User: Which surface of the Bradyrhizobium DUF6894 domain-containing protein does this nanobody cover?

Target: MRTYYFDMKDGVPARDRVGLAFASDADAIRHSELMAKQIRDRQPIGDVDRHIVIVDDLGKEIHRQAIYPGGV

Starting nanobody: QVQLQESGGGLVQAGGSLRLSCAASGIISVIITMAWYRQTPGKQRERIAIITLGGYTHYVDSVKGRFTISRDDAKNTMYLQMNSLIPEDTAVYYCNLRVYRGGRFEDFWGRGTQVTVSS

Co-folded model of the target and the binder:
């Protein structure tokens, strides 16, 4: 189990200070995908540059999940 | 505005069970996680159980196997089933929601419910 932090990409490092424990990077990534889908389902119009950023407990960025993929 | 209402606390004898509920009302955009915290006098508030959108759960070791968190998304309600209670479980229990709102993650808290376990 490792702790992962989920934050919003906007250039300022306002990190999730609590985090979530997952057994793997893949599980954390799946969580971010579900977050993005739920946000899109409730708010179908939004900032196409907004990303969920996943950072592991060693400070390494492991994934960026677009909330609105395919923006033009 | 988001409002959280906890219920199910009270006095129980050691070995007993309680079920806490946390009902959310108001305009809620997207609920990311739901969690239970507890606090004893003189100590910091501790997250003891969390449940995510995908149903992933995590517990601190002191409650693992005795407490079960669940959520009912249709009712915007989460539950904490507490079994095999011991006096050390005596605390104020708080529910927490983390939501996505206005392009940011925000936390909302209940007012707390007292659980007292007598020996």
């Amino acid at each position: 189990m490792r702790t992962y932090y989920f934050d919003m990409k906007d250039g300022v490092p306002a990190r999730d200070r609590v985090g979530l424990a997952f057994a793997s990077d893949a599980d954390a990534i799946r969580h971010s995908e579900l977050m993005a889908k739920q946000i899109r389902d409730r708010q179908p119009i939004g900032d196409v540059d907004r990303h969920i950023v996943i950072v592991d407990d060693l400070g390494k960025e492991i994934h960026r999940q677009a909330i609105y993929p395919g923006g033009v | 505005q988001v409002q959280l209402q906890e219920s199910g606390g009270g006095l129980v004898q050691a070995g007993g069970s309680l079920r806490l509920s946390c009902a959310a009302s108001g305009i809620i955009s997207v609920i990311i996680t739901m969690a239970w915290y507890r606090q004893t006098p003189g100590k910091q508030r501790e997250r003891i159980a969390i449940i995510t959108l995908g149903g992933y759960t995590h517990y601190v070791d002191s409650v693992k196997g005795r407490f079960t968190i669940s959520r009912d998304d249709a009712k915007n309600t989460m539950y904490l089933q507490m079994n095999s209670l011991i006096p050390e479980d005596t605390a104020v229990y708080y529910c927490n929601l983390r939501v996505y709102r206005g392009g940011r993650f925000e936390d909302f808290w209940g007012r707390g419910t007292q659980v007292t376990v007598s020996s």

Model: It covers one face of a helix, a neighboring strand and nearby loops. All structures and outcomes here are computed predictions, with nothing measured in a lab. Numbering is sequential along each chain, not by an antibody scheme.

User: What happens with the nanobody replacements T33L, G54N and R104K?

Model: The original residues only graze target L20, L34 and D10, respectively. The variant is predicted to bind worse, so the start remains the current lead. No reliable pose emerges to explain why.

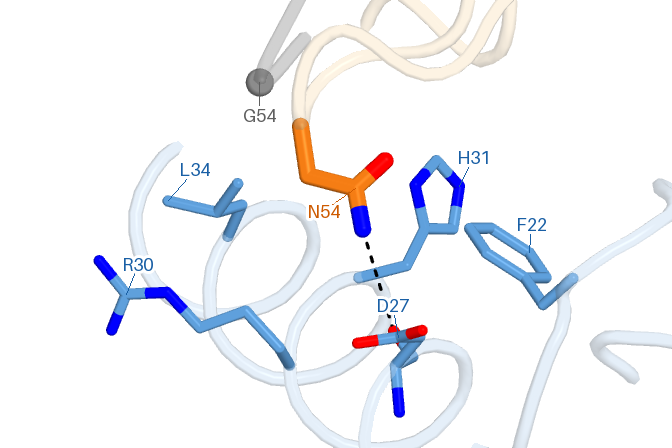
G54N near target F22, D27, R30, H31 and L34, with the old residue gray, the new orange and the target blue. Each close-up shows one of several predicted models, with close polar atoms joined by dashes; the description keeps to bonds found in a majority of the models.

User: What about R101Q and F105Y in CDR3?

Model: R101 has no lasting contact, while F105 rests against target D7, M8 and M35. The pair is predicted to bind better and becomes the current lead. In a shifted pose, Y105 hydrogen-bonds to the backbone of target F6 and touches R15, D16 and M35, while Q101 stays free. The new fit may help, but neither replacement is isolated.

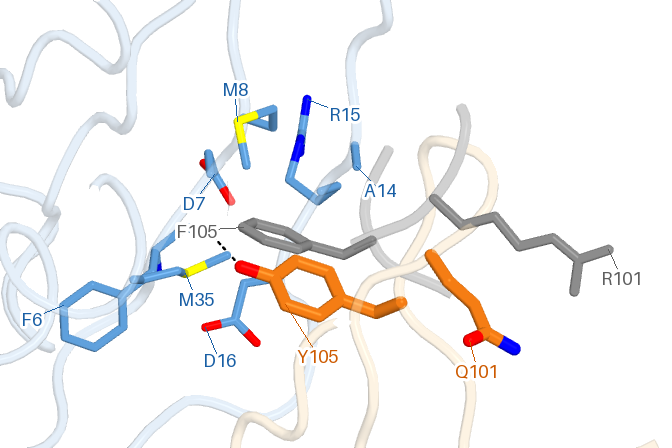
F105Y and R101Q, with target F6, R15, D16 and M35.

User: And S29G, T52K and H58Q?

Model: The S29 backbone hydrogen-bonds to target R42, T52 touches target L20, and H58 meets target M1 and the A21 backbone. This step is predicted to boost binding and is carried forward. G29 keeps its bond and Q58 still touches M1, while K52 takes over the A21 hydrogen bond and reaches target F22. Lysine's length may suit this strand.

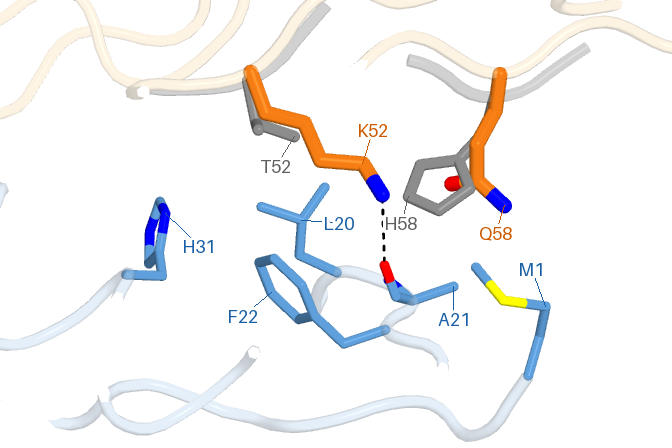
T52K and H58Q beside target M1, L20, A21 and F22.

User: How do I32L, R98K and Y105D fare?

Model: I32 and Y105 both touch target M35, and R98 forms a salt bridge with target D16. Predicted binding is far worse, with no dependable pose, so the lead stands. Aspartate near D16 may be repelled, though any of the three could be responsible.

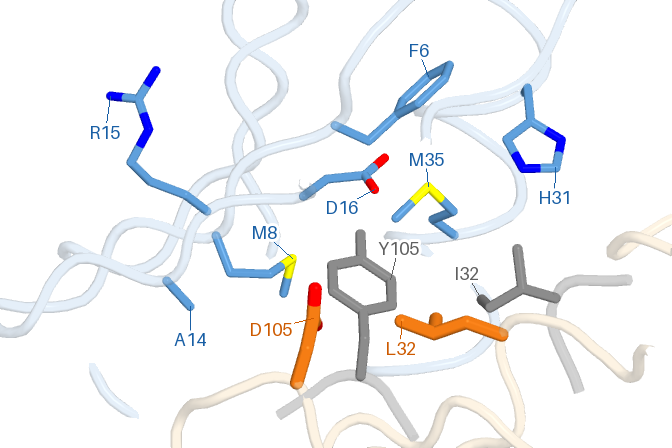
Y105D and I32L, with target F6, D16, H31 and M35.

User: What about Y56S with D107S?

Model: In the current lead, Y56 of CDR2 hydrogen-bonds to target R30, and D107 has no stable partner. The variant is predicted to bind better and takes the lead. Neither serine holds the target, although binder L53 gains contact with target Q38, so the benefit may be indirect.

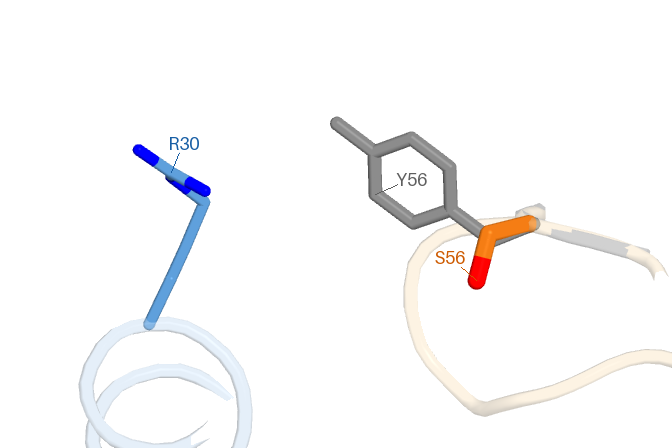
Y56S beside target R30.

User: And K52Y with Y105F?

Model: K52 lies along target L20 and F22 and bonds to the A21 backbone, while Y105 bonds to the target F6 backbone. The pair is predicted to diminish binding sharply and is dropped. There is no trustworthy pose, but a ring at 52 may crowd the strand.

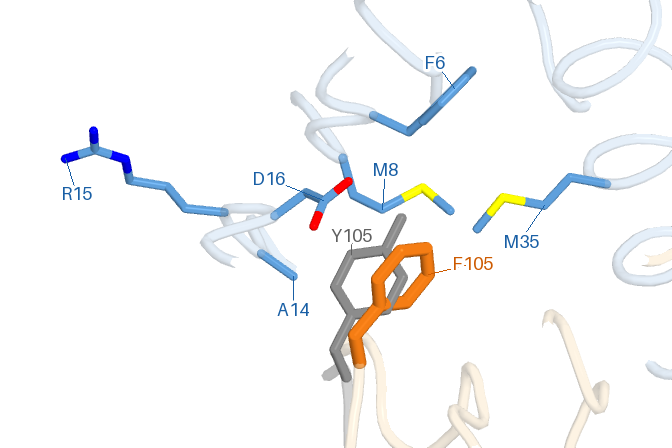
Y105F overlaid on the earlier pose, with target F6, R15, D16 and M35.

User: What do K52F and Y105W do?

Model: They replace the same two partners of the target backbone. This variant is also predicted to bind far worse, leaving the lead unchanged. Excess bulk is a plausible cause, with no reliable pose to confirm it.

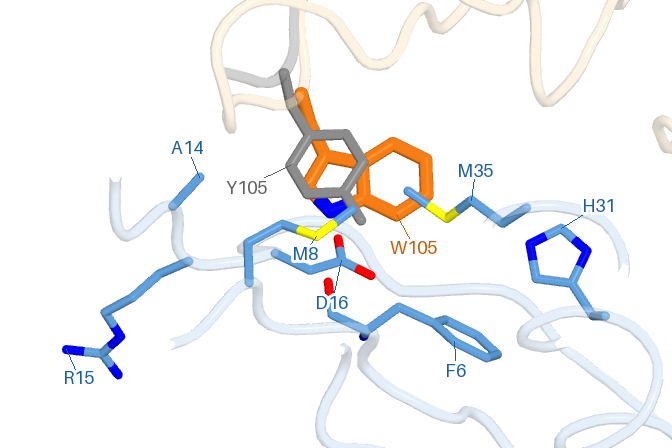
Y105W overlaid on the earlier pose, with target F6, D16, H31 and M35.

User: How about T33S with Y105F?

Model: T33 in CDR1 touches target L20, and Y105 sits against target R15, D16 and M35. Predicted binding is about the same, and the lead stays. S33 only brushes L20, while F105 loses the F6 bond but adds target M8 and A14. The hydroxyl thus seems dispensable, which points to K52Y in the earlier pairing.

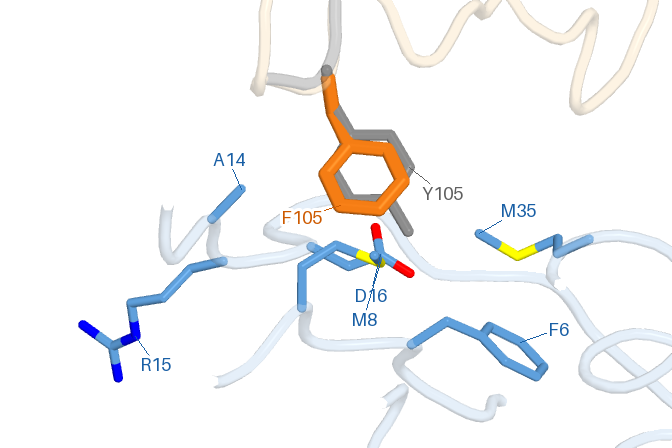
Y105F among target F6, M8, A14, R15, D16 and M35.

User: And T33S with V99A?

Model: T33 leans on target L20, while V99 in CDR3 has no persistent contact. This combination is predicted to boost binding and becomes the current lead. S33 eases away from L20 as binder I32 gains contact with it, and A99 stays off the target. The loops may settle better, though the contacts explain little.

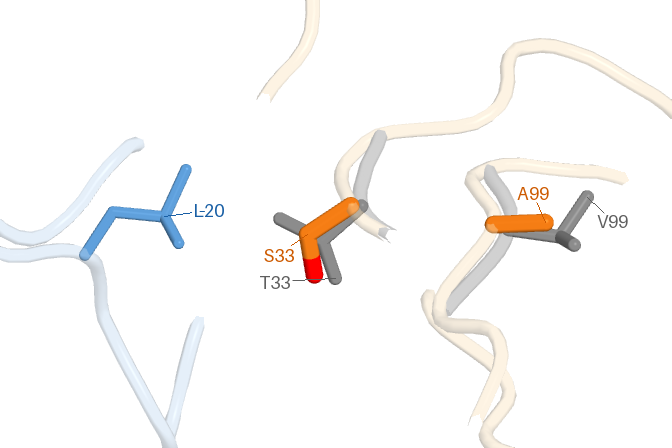
T33S and V99A, with target L20.

User: What follows from R98M and Y105H?

Model: R98 pairs with target D16 and touches V18, while Y105 spans target F6, R15, D16 and M35. The result is predicted to bind far worse and is set aside. M98 keeps only V18, and H105 only D16. Losing both the salt bridge and much of the ring's packing probably matters.

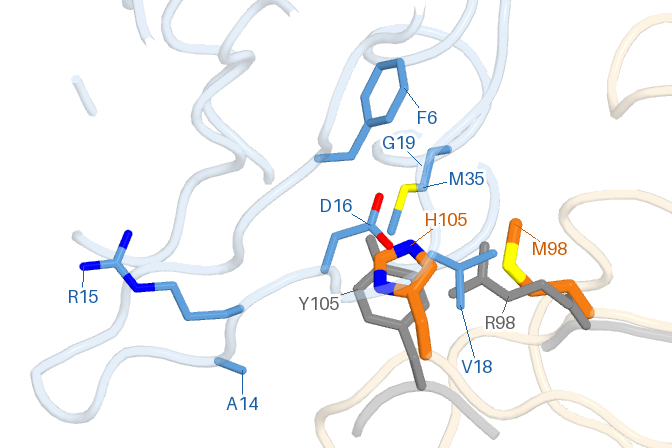
Y105H and R98M, with target F6, D16, V18 and M35.

User: What about V30I and S33G in CDR1?

Model: V30 nestles against Q38, I39 and R42 on the target helix, and S33 grazes target L20. This step is predicted to diminish binding, so the lead holds. I30 keeps the same partners, but G33 has none, and binder L53 and Y100 lose target Q38 and M35, respectively. Added bulk or a looser backbone may disturb the neighboring loops.

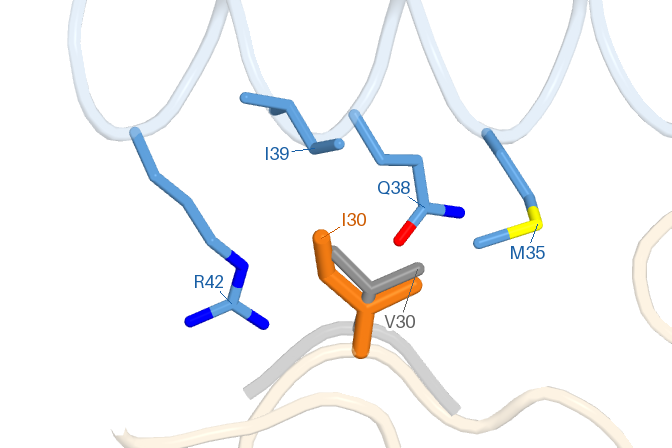
V30I against target M35, Q38, I39 and R42.

User: And G29S with R98A?

Model: The G29 backbone bonds to target R42, and R98 engages target D16 and V18. Predicted binding is much worse, and neither replacement is kept. S29 merely skims target Q38 and R42, and A98 holds nothing. The missing salt bridge is again a suspect, alongside the lost R42 bond.

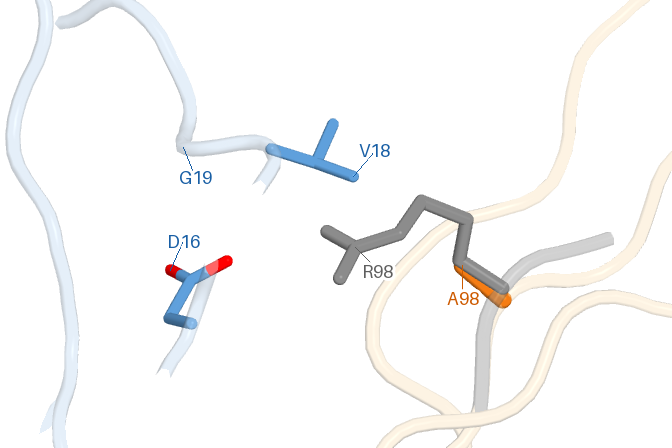
R98A near target D16, V18 and G19.

User: How do V30E and I32Q turn out?

Model: V30 sits on the target helix, and I32 touches target L20 and M35. The pair is predicted to bind far worse and is discarded. That is despite E30 forming a salt bridge with target R42 and Q32 a hydrogen bond with target H31. These bonds may not repay the cost of burying polar groups against a largely nonpolar patch.

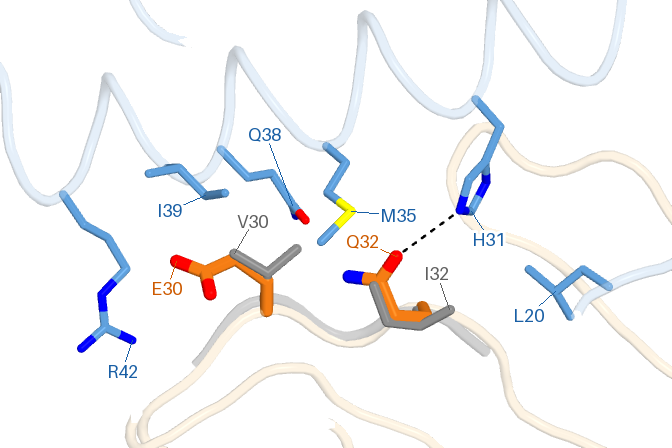
V30E and I32Q, with target L20, H31, M35 and R42.

User: What happens with I28V and L53K?

Model: I28 brushes target R42, while L53 in CDR2 fits against target H31, L34, M35 and Q38. These replacements are predicted to diminish binding greatly, and the lead is retained. The nanobody adopts a different pose, with K53 on target I45 and V28 free. A charge probably suits leucine's former site poorly.

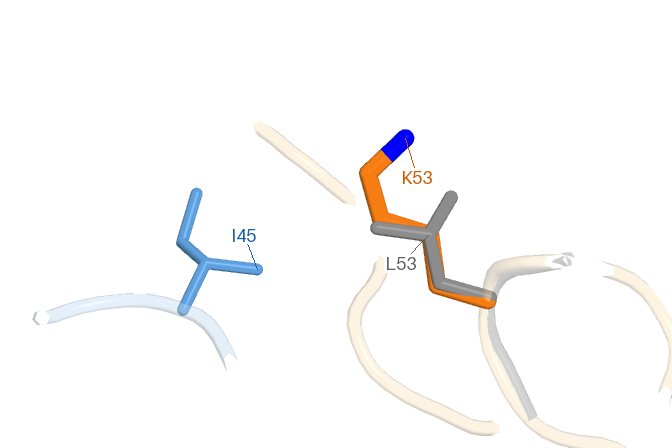
L53K near target I45, with the old binder overlaid on the new pose.

User: And K52H with G103N?

Model: K52 bonds to the target A21 backbone, and G103 in CDR3 grazes target A14. The variant is predicted to bind much worse and is not adopted. H52 still touches target L20 and F22 but cedes the A21 bond to binder Q58, while N103 reaches target V12 and R50. A ring may again substitute poorly for lysine, though N103 could contribute.

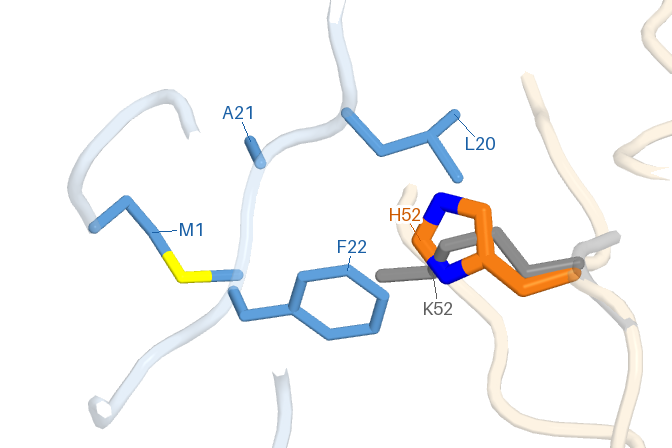
K52H beside target M1, L20, A21 and F22.

User: What about V30S and K52D?

Model: V30 touches the target helix, and K52 the target strand. Far worse binding is predicted, so the lead stays. S30 retains only target Q38, and D52 scarcely reaches target F22. Both side chains are likely too short and polar to preserve the packing.

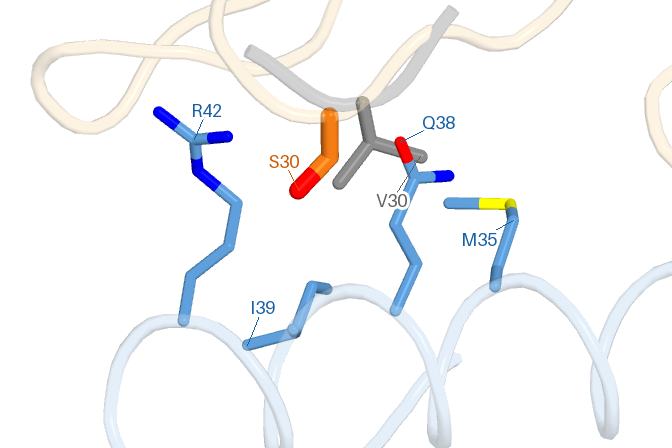
V30S against target M35, Q38, I39 and R42.

User: And I28V, L53V and Y105D?

Model: I28 skims target R42, L53 covers the target helix, and Y105 lies against target D16 and M35. This step is predicted to diminish binding severely and is dropped. No credible pose results, but reduced helix coverage and an acid near D16 are possible causes.

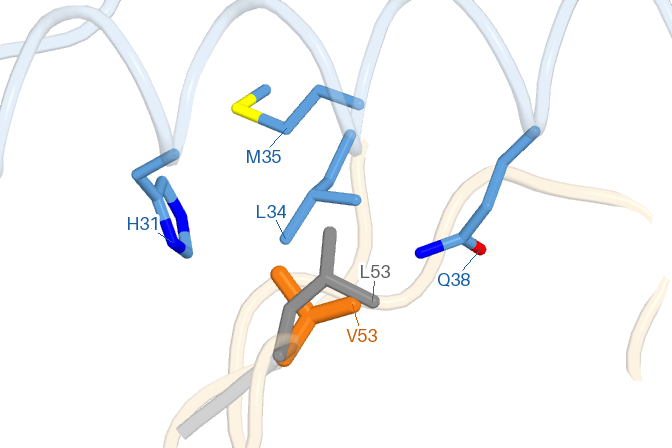
L53V beside target H31, L34, M35 and Q38.

User: Which design is best overall?

Model: It carries S29G, T33S, T52K, Y56S, H58Q, V99A, R101Q, F105Y and D107S. It is predicted to bind far better than the start, with a confidently modelled interface.

Final nanobody: QVQLQESGGGLVQAGGSLRLSCAASGIIGVIISMAWYRQTPGKQRERIAIIKLGGSTQYVDSVKGRFTISRDDAKNTMYLQMNSLIPEDTAVYYCNLRAYQGGRYESFWGRGTQVTVSS

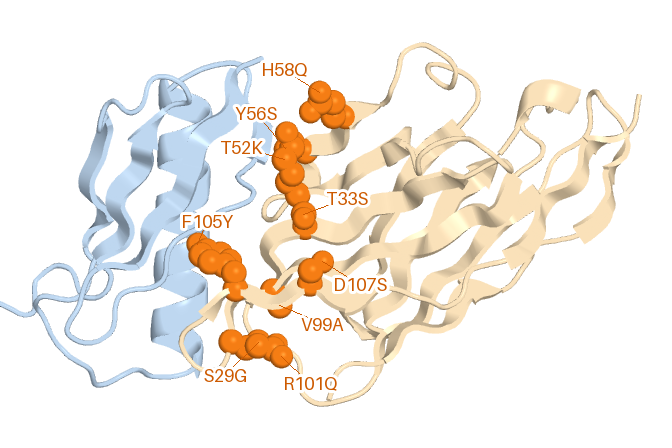
The final complex, with the target pale blue, the binder pale orange and side chains that differ from the start as orange spheres.

User: What does this target want from a binder?

Model: The predictions favor nonpolar side chains on the target helix around M35 and I39, supplied by binder V30, I32, L53 and Y100. They also favor long, positively charged residues at binder 52 and 98, with lysine reaching the target A21 backbone and arginine pairing with target D16. Binder 105 suits tyrosine or phenylalanine, lying against target R15, D16 and M35.

They disfavor polar or charged replacements at binder 30, 32 and 53, rings or an acid at 52, an acid at 105, and loss of R98. Because every step combines replacements, these preferences for single positions remain inferences.